# Recognizing a helical face of an XRE-family regulator

A lone phenylalanine stands out among the arginines, asparagines, alanines and serine that make up the rest of this binding site. The site lies on a DNA-binding transcriptional regulator of the XRE family from Bacillales, and the sequence shown may be one domain of that protein.

Target sequence: MVSYEKLRSLLESRGISFRTLRKEVGITSNVAANLNNDRPVSIERLAEICLYLDVPIEAVVEVLPKESD

Starting minibinder, 76 residues: DNNEIKITFNLITKAGEKHEVTVVAAKGDMAKFKKFQARVLAIKDVVSVKVTVKGEIWNFDDDVDLALDFSRDHIQ

Modelled complex:
């Protein structure tokens, strides 16, 4: 499972709204919904975000083990 | 054969009022979507919106415009 909490925290710390990120990167409403709900997006979409923010991919996404045990 | 899509918005206002607005529309029925959009936009000071579509709940925080864009893409 994935979490984009790092992305949300990074945006907050830089004073960049999610709306500004969407506009500047060109994120579709479906991709934006997935990011907001910790659902998968393509690596290409994450790369575009990382290039805009000038961060490596581990700064925006975290891979978590499934909570099943 | 049911080709209609059901979309439900659950909205909470700053005053704590809870609103539930639903549309059932076939793909491409933008006239129904526009009426639904007008009903949603008439609710002011929304602080929380959640969209239920295809049995899944999507959180959009206070971003009603994104919630509507997402929903439009399901009907288009």
């Amino acid at each position: 499972m994935v979490s984009y909490e790092k992305l949300r925290s990074l945006l907050e710390s830089r004073g960049i709204s999610f709306r500004t990120l969407r506009k500047e990167v060109g994120i579709t409403s479906n991709v934006a919904a997935n990011l907001n709900n910790d659902r998968p997006v393509s690596i290409e979409r994450l790369a575009e975000i990382c290039l805009y923010l000038d961060v490596p991919i581990e700064a925006v996404v975290e891979v978590l083990p499934k909570e099943s045990d | 054969d049911n080709n209609e899509i059901k979309i439900t918005f659950n909205l909470i206002t700053k005053a704590g009022e809870k609103h539930e607005v639903t549309v059932v529309a076939a793909k491409g029925d933008m006239a129904k979507f526009k009426k639904f959009q007008a009903r949603v936009l008439a609710i002011k000071d929304v602080v929380s919106v959640k969209v239920t579509v295809k049995g899944e709940i999507w959180n959009f925080d206070d971003d009603v415009d994104l919630a509507l864009d997402f929903s439009r893409d399901h009907i288009q």

All structures and binding outcomes described here are computed, and none has been measured.

The binder meets the target mainly through its fourth strand and second helix. On the strand, Glu56 forms a salt bridge with target Arg39, and Trp58 lies against target Ala33, Asn34, Asn37 and Arg39. Binder Asn59 makes backbone hydrogen bonds to target Asn36 and Asn37, while Phe60 rests on target Ala33.

In the binder's connecting loop, Asp63 pairs with target Arg19. On its helix, Leu66 touches target Arg22, Ser29 and Ala32, Phe70 meets target Ala33, and Asp73 hydrogen-bonds to target Ser29. Each step edits the best design so far, called the template.

## The helix and the neighboring strand

Step 1 changes binder Leu66 to Trp, a swap predicted to make a far stronger binder. The indole keeps leucine's contacts with target Arg22, Ser29 and Ala32 and extends to Phe18, Ala33 and Asn36. It also hydrogen-bonds to the backbone of target Ser29, which a leucine side chain cannot do. Broader coverage and this polar anchor appear to outweigh the loss of binder Asp73's hydrogen bond to the same serine. Trp66 enters the template.

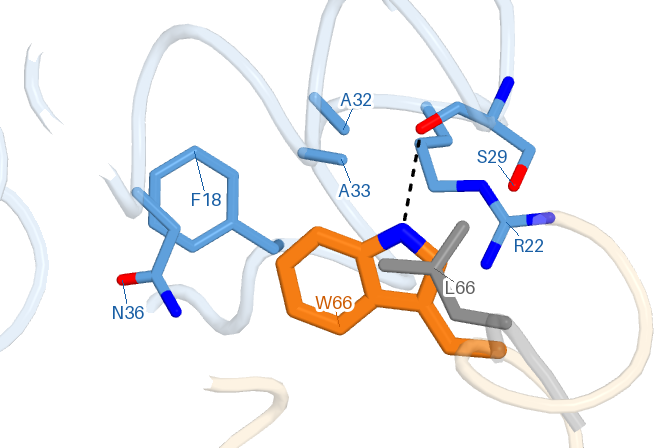
Leu66 to Trp beside target Phe18, Arg22 and Ser29, with the old side chain gray, the new one orange and target residues blue. Each close-up shows one of several predicted models, with close polar atoms joined by dashes; the text goes by what most predictions agree on, which may be fewer bonds.

Step 2 combines Glu56 to Arg, Phe60 to Tyr and Trp66 to Met. This form of the binder is expected to grip the target far less tightly. It has no reliable modelled placement, so only the old contacts offer clues. Arginine would face target Arg39 with a like charge, tyrosine adds a hydroxyl near target Ala33, and methionine gives up the indole. Their effects cannot be separated, and the template stands.

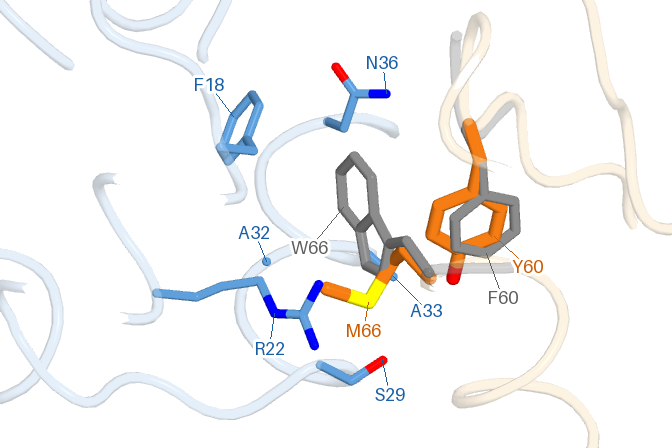
Trp66 to Met and Phe60 to Tyr, overlaid on the template's pose near target Phe18, Ser29 and Ala33.

## The loop and the end of the strand

Step 3, Asp63 to Asn in the binder's loop, severely compromises predicted affinity. Aspartate forms a salt bridge with target Arg19, whereas asparagine only grazes it. The two side chains are nearly the same size, which points to the lost charge as the cause. Asp63 stays.

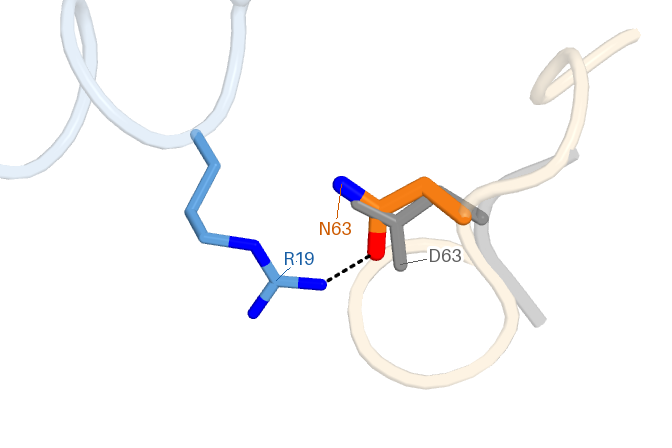
Asp63 to Asn beside target Arg19.

Step 4 swaps binder Asp61 to Asn and yields a stronger binder in the prediction. At this strand position, aspartate scarcely reaches target Asn36, but asparagine forms a hydrogen bond with it. An amide can donate as well as accept hydrogen bonds, which probably suits this neutral partner. The same substitution thus has opposite effects at positions 61 and 63, apparently according to what each faces. Asn61 is carried forward.

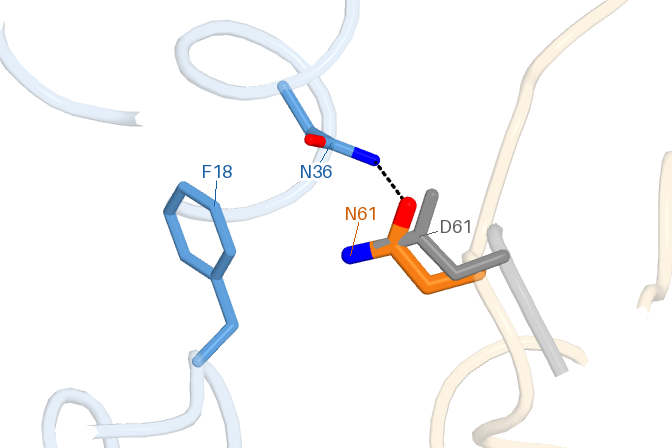
Asp61 to Asn with target Phe18 and Asn36.

## Around the target's Asn30 and Ala33

Step 5 makes three edits in the binder's helix: Phe70 to Trp, Asp73 to Asn and His74 to Gln. The resulting form is modelled to grip the target more tightly. Trp70 covers target Asn30 and Ala33, as phenylalanine does in the template. Asn73 hydrogen-bonds to target Ser29 and Asn30, where aspartate only skims the serine. Gln74 brushes target Asn30, whereas histidine has no consistent partner.

The binder's unedited Asp69 also settles against target Ser29 and gains a hydrogen bond to it. The richer polar network plausibly explains the gain, although no single edit can take the credit. All three join the template.

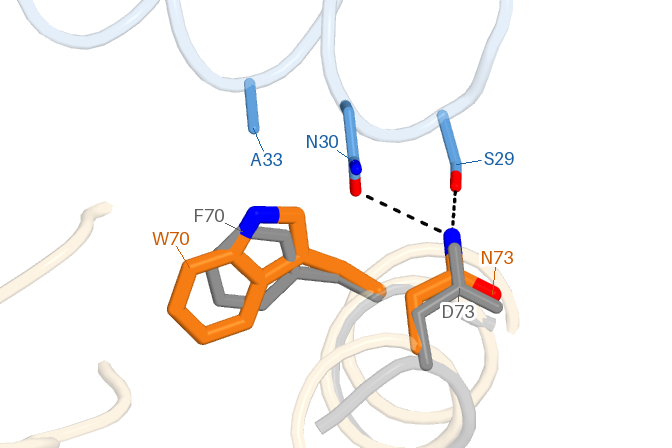
Phe70 to Trp and Asp73 to Asn facing target Ser29, Asn30 and Ala33.

Step 6, binder Phe60 to Arg, sharply reduces computed affinity. The phenyl ring rests on target Ala33, and the arginine variant has no dependable bound arrangement. An alanine methyl group offers nothing to compensate a buried charge, so this strand position probably needs a nonpolar surface. The template keeps Phe60.

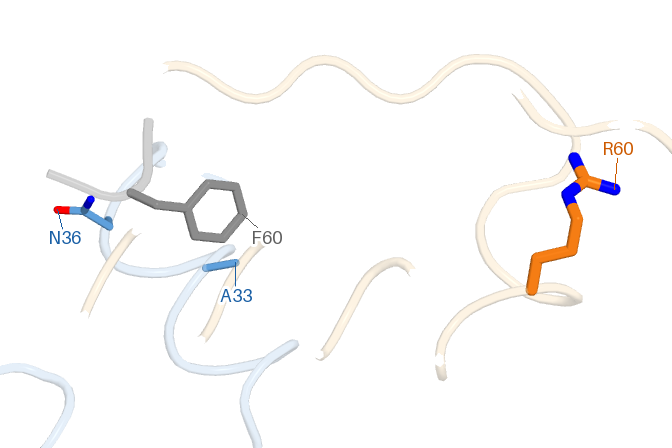
Phe60 to Arg, superimposed on the template's pose beside target Ala33 and Asn36.

## The strand and its polar surroundings

Step 7 replaces binder Glu56 with Trp, which is predicted to leave a much weaker binder. The salt bridge to target Arg39 disappears, and tryptophan finds no lasting contact in return. The binder also shifts, so that its Trp66 no longer lies against target Arg22, nor its Asp69 against target Ser29. The charge pair may therefore help to position the whole interface. Glu56 is retained.

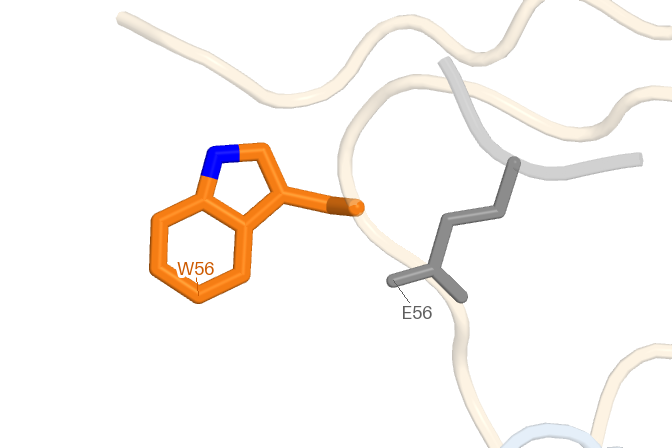
Glu56 to Trp, with the earlier binder laid onto the new pose and no target residue near enough to be drawn.

Step 8 brings together Phe60 to Tyr, Asn73 to Thr and Gln74 to Lys. This version of the binder has a far looser predicted grip and is set aside. No trustworthy complex emerges. Tyrosine may bring an unsatisfied hydroxyl near target Ala33, threonine may be too short to bridge target Ser29 and Asn30, and lysine adds a charge near that asparagine. As in step 2, the other edits prevent a verdict on Tyr60 itself.

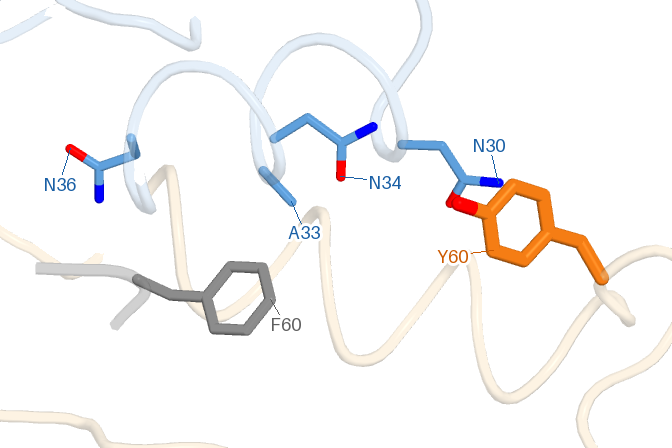
Phe60 to Tyr, placed on the template's pose among target Asn30, Ala33, Asn34 and Asn36.

## The surface around the target's Phe18, Arg22 and Ser29

Step 9, binder Trp66 to Ile, greatly compromises modelled affinity. Isoleucine still touches target Arg22 and Ser29, but loses Phe18, Ala32, Ala33 and Asn36 along with the backbone hydrogen bond. A short, branched side chain seems unable to span this surface. New packing between binder Asp63 and target Arg19 does not make up the difference, and Trp66 stays.

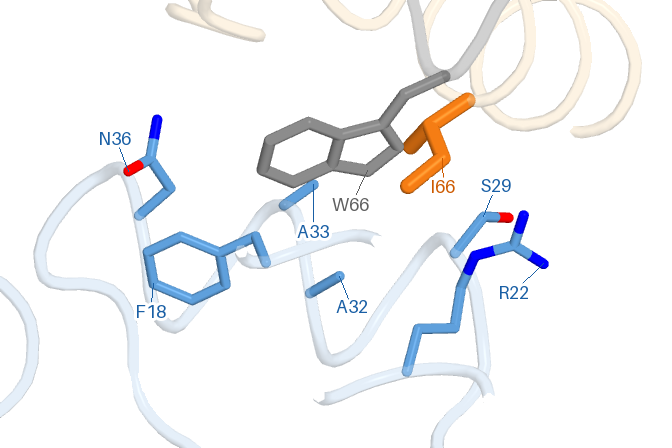
Trp66 to Ile against target Phe18, Arg22, Ser29, Ala32, Ala33 and Asn36.

Step 10 swaps Asn59 to Ala, Asn61 to Leu and Asp69 to Lys, and the expected result is a far weaker binder. Its position on the target is uncertain. In the template, binder Asp69 forms a salt bridge with target Arg22 besides engaging Ser29, so lysine could turn attraction into repulsion. Leu61 cannot make a side-chain hydrogen bond to target Asn36. The bonds at binder position 59 involve backbone and might survive, but that edit is not tested alone. None is kept.

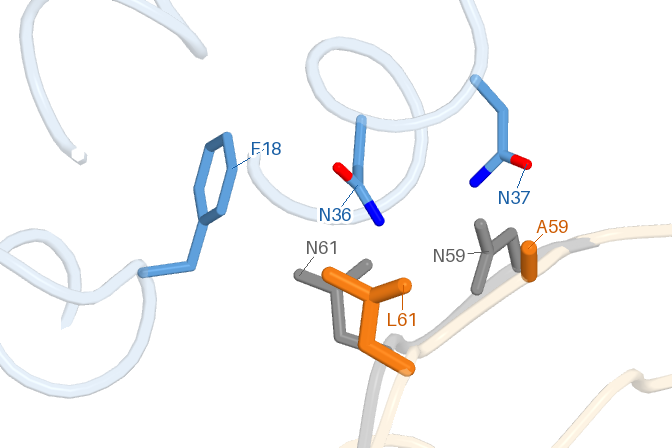
Asn61 to Leu and Asn59 to Ala, overlaid on the template's pose near target Phe18, Asn36 and Asn37.

Step 11 combines Glu56 to Gln, Asn61 to Lys and Asp69 to Leu. This form is computed to hold the target much less tightly and is discarded. With no clear bound geometry, the explanation is tentative. The edits remove the binder's acidic partners for target Arg39 and Arg22 and replace the amide facing target Asn36. Each also makes the binder more positive, which is likely unfavorable against an arginine-rich site.

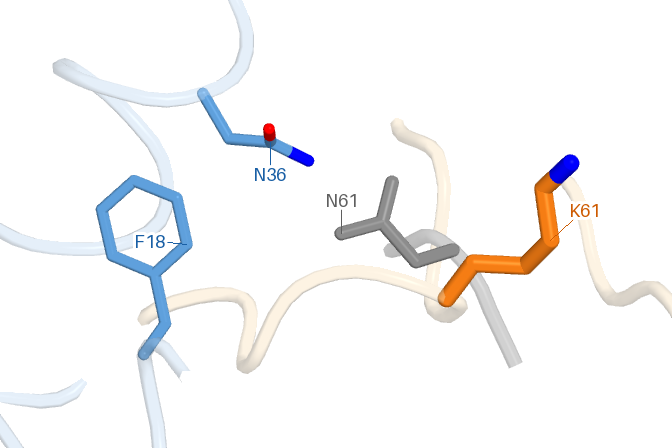
Asn61 to Lys, set on the template's pose beside target Phe18 and Asn36.

Step 12 returns binder Trp66 to Leu, at a large cost in predicted affinity. Leucine reaches target Phe18, Arg22, Ser29 and Ala32, but misses Ala33 and Asn36 and cannot hydrogen-bond to the Ser29 backbone. This mirrors step 1 and suggests that the intervening gains have not made the indole dispensable. The template is unchanged.

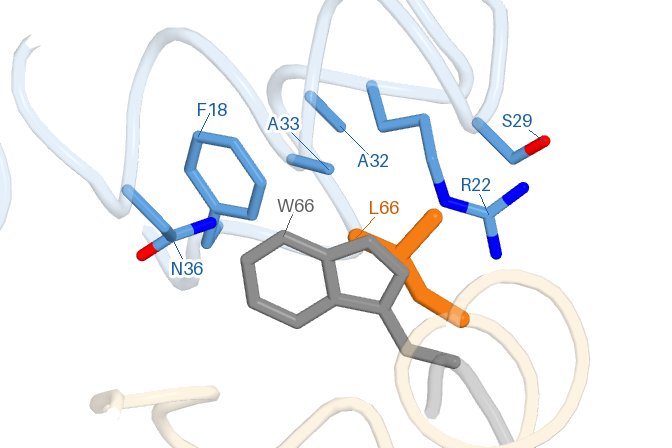
Trp66 to Leu with target Phe18, Arg22, Ser29, Ala32, Ala33 and Asn36.

Step 13 changes binder Asp69 to Val, a swap modelled to give a far weaker binder. Valine can reproduce neither the salt bridge to target Arg22 nor the hydrogen bond to target Ser29, and the variant cannot be placed with confidence. Because this edit stands alone, it shows that position 69 matters in its own right. Lost polar contacts are the likely reason, though valine's modest helix propensity may contribute. Asp69 remains.

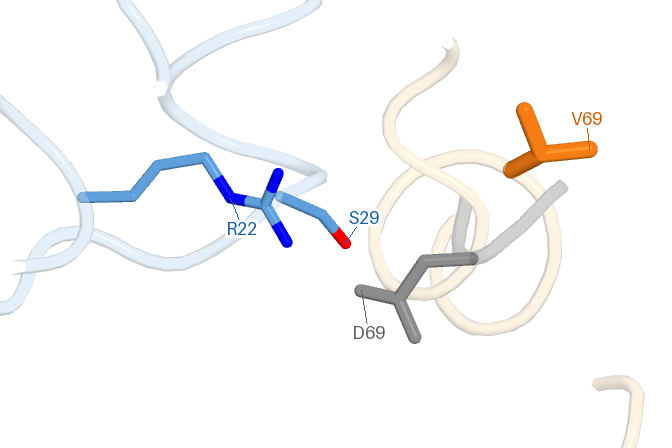
Asp69 to Val, superimposed on the template's pose next to target Arg22 and Ser29.

Step 14 joins Asp63 to Glu, Trp66 to Asn and Asp69 to Tyr. The predicted grip of this form is far weaker, and no convincing complex appears. Binder Asp63 only grazes target Arg19 in the current template, and glutamate preserves its charge. Suspicion falls more readily on losing the indole and the acid facing target Arg22, since single edits at both positions are costly. The template stands.

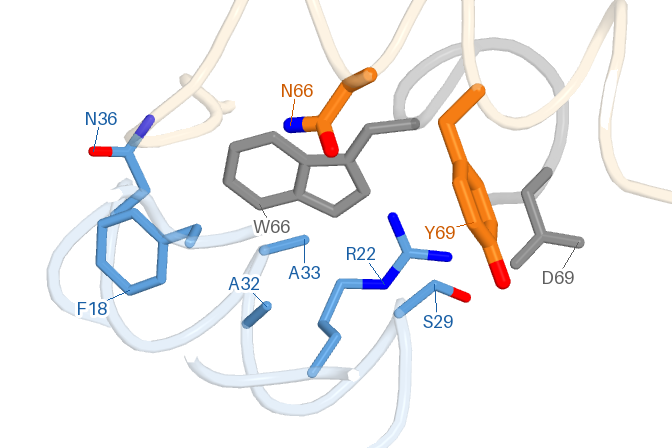
Trp66 to Asn and Asp69 to Tyr, laid on the template's pose around target Phe18, Arg22 and Ser29.

Step 15 introduces Ile57 to Pro, Trp66 to Phe and Asn73 to Tyr, which together heavily compromise computed affinity. The binding mode is unresolved. Binder Ile57 hardly contacts target Asn37, but proline removes a backbone hydrogen-bond donor and may distort the strand. Phenylalanine lacks the indole's donor for the target Ser29 backbone, and tyrosine may be too bulky to fit beside target Ser29 and Asn30. Any of these could contribute, and none is adopted.

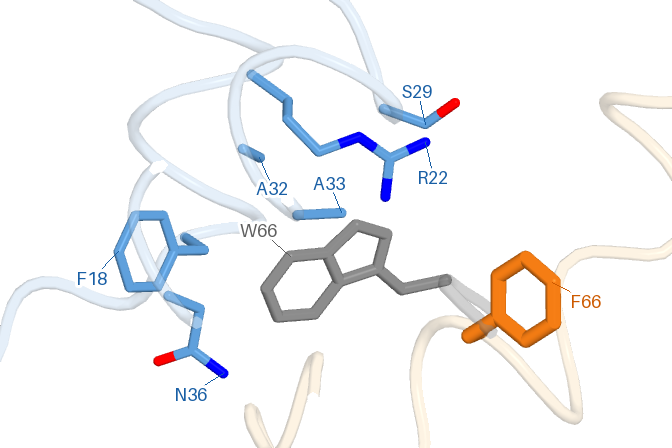
Trp66 to Phe, overlaid on the template's pose near target Phe18, Ser29 and Ala33.

Step 16 swaps binder Asn73 to Arg and is predicted to leave a weaker binder, though the loss is smaller than in the preceding steps. Hydrogen bonds to target Ser29 and Asn30 give way to glancing contacts, and binder Asp69 loses its packing against that serine. Arginine has donors to spare but is probably too long to place them where the compact amide does. Asn73 stays.

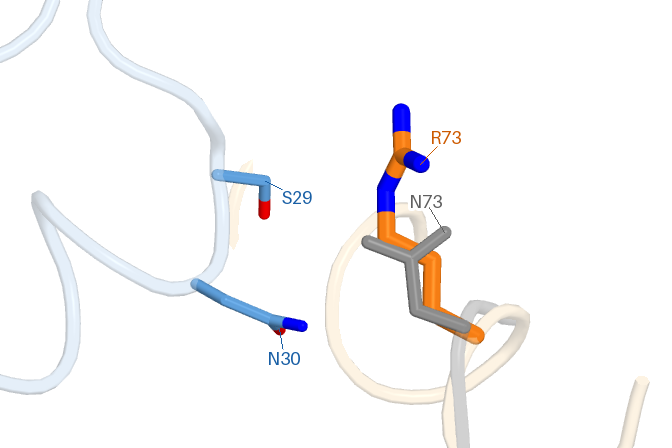
Asn73 to Arg beside target Ser29 and Asn30.

## The interface as a whole

The best design is the template from step 5, predicted to bind far better than the starting design and with a confidently modelled interface. It carries Leu66 to Trp, Asp61 to Asn, Phe70 to Trp, Asp73 to Asn and His74 to Gln.

Final sequence: DNNEIKITFNLITKAGEKHEVTVVAAKGDMAKFKKFQARVLAIKDVVSVKVTVKGEIWNFNDDVDWALDWSRNQIQ

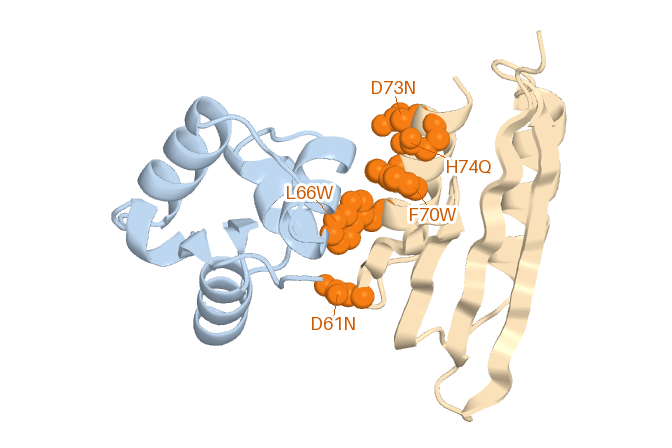
The final complex, with the target pale blue, the binder pale orange and side chains that differ from the start as orange spheres.

The predictions favor an aromatic center gathered around target Ala33. Binder Trp66 has the clearest support, spanning the surface beside target Phe18 while hydrogen-bonding to the Ser29 backbone. Binder Phe60 supplies a nonpolar contact, and Trp58 and Trp70 complete the cluster, although their separate contributions are untested.

Around this center, the predictions favor acids opposite arginines: binder Glu56 for target Arg39, Asp69 for target Arg22, and Asp63 near target Arg19, though that last contact fades in the final design. They favor compact amides opposite neutral polar groups, with binder Asn61 at target Asn36 and binder Asn73 at target Ser29 and Asn30. The strand also keeps its backbone hydrogen bonds at position 59.

The changes to avoid, on these predictions, are shrinking Trp66, removing the acids, and putting arginine at position 60 or 73. Added bulk appears useful only where the target offers a surface to receive it.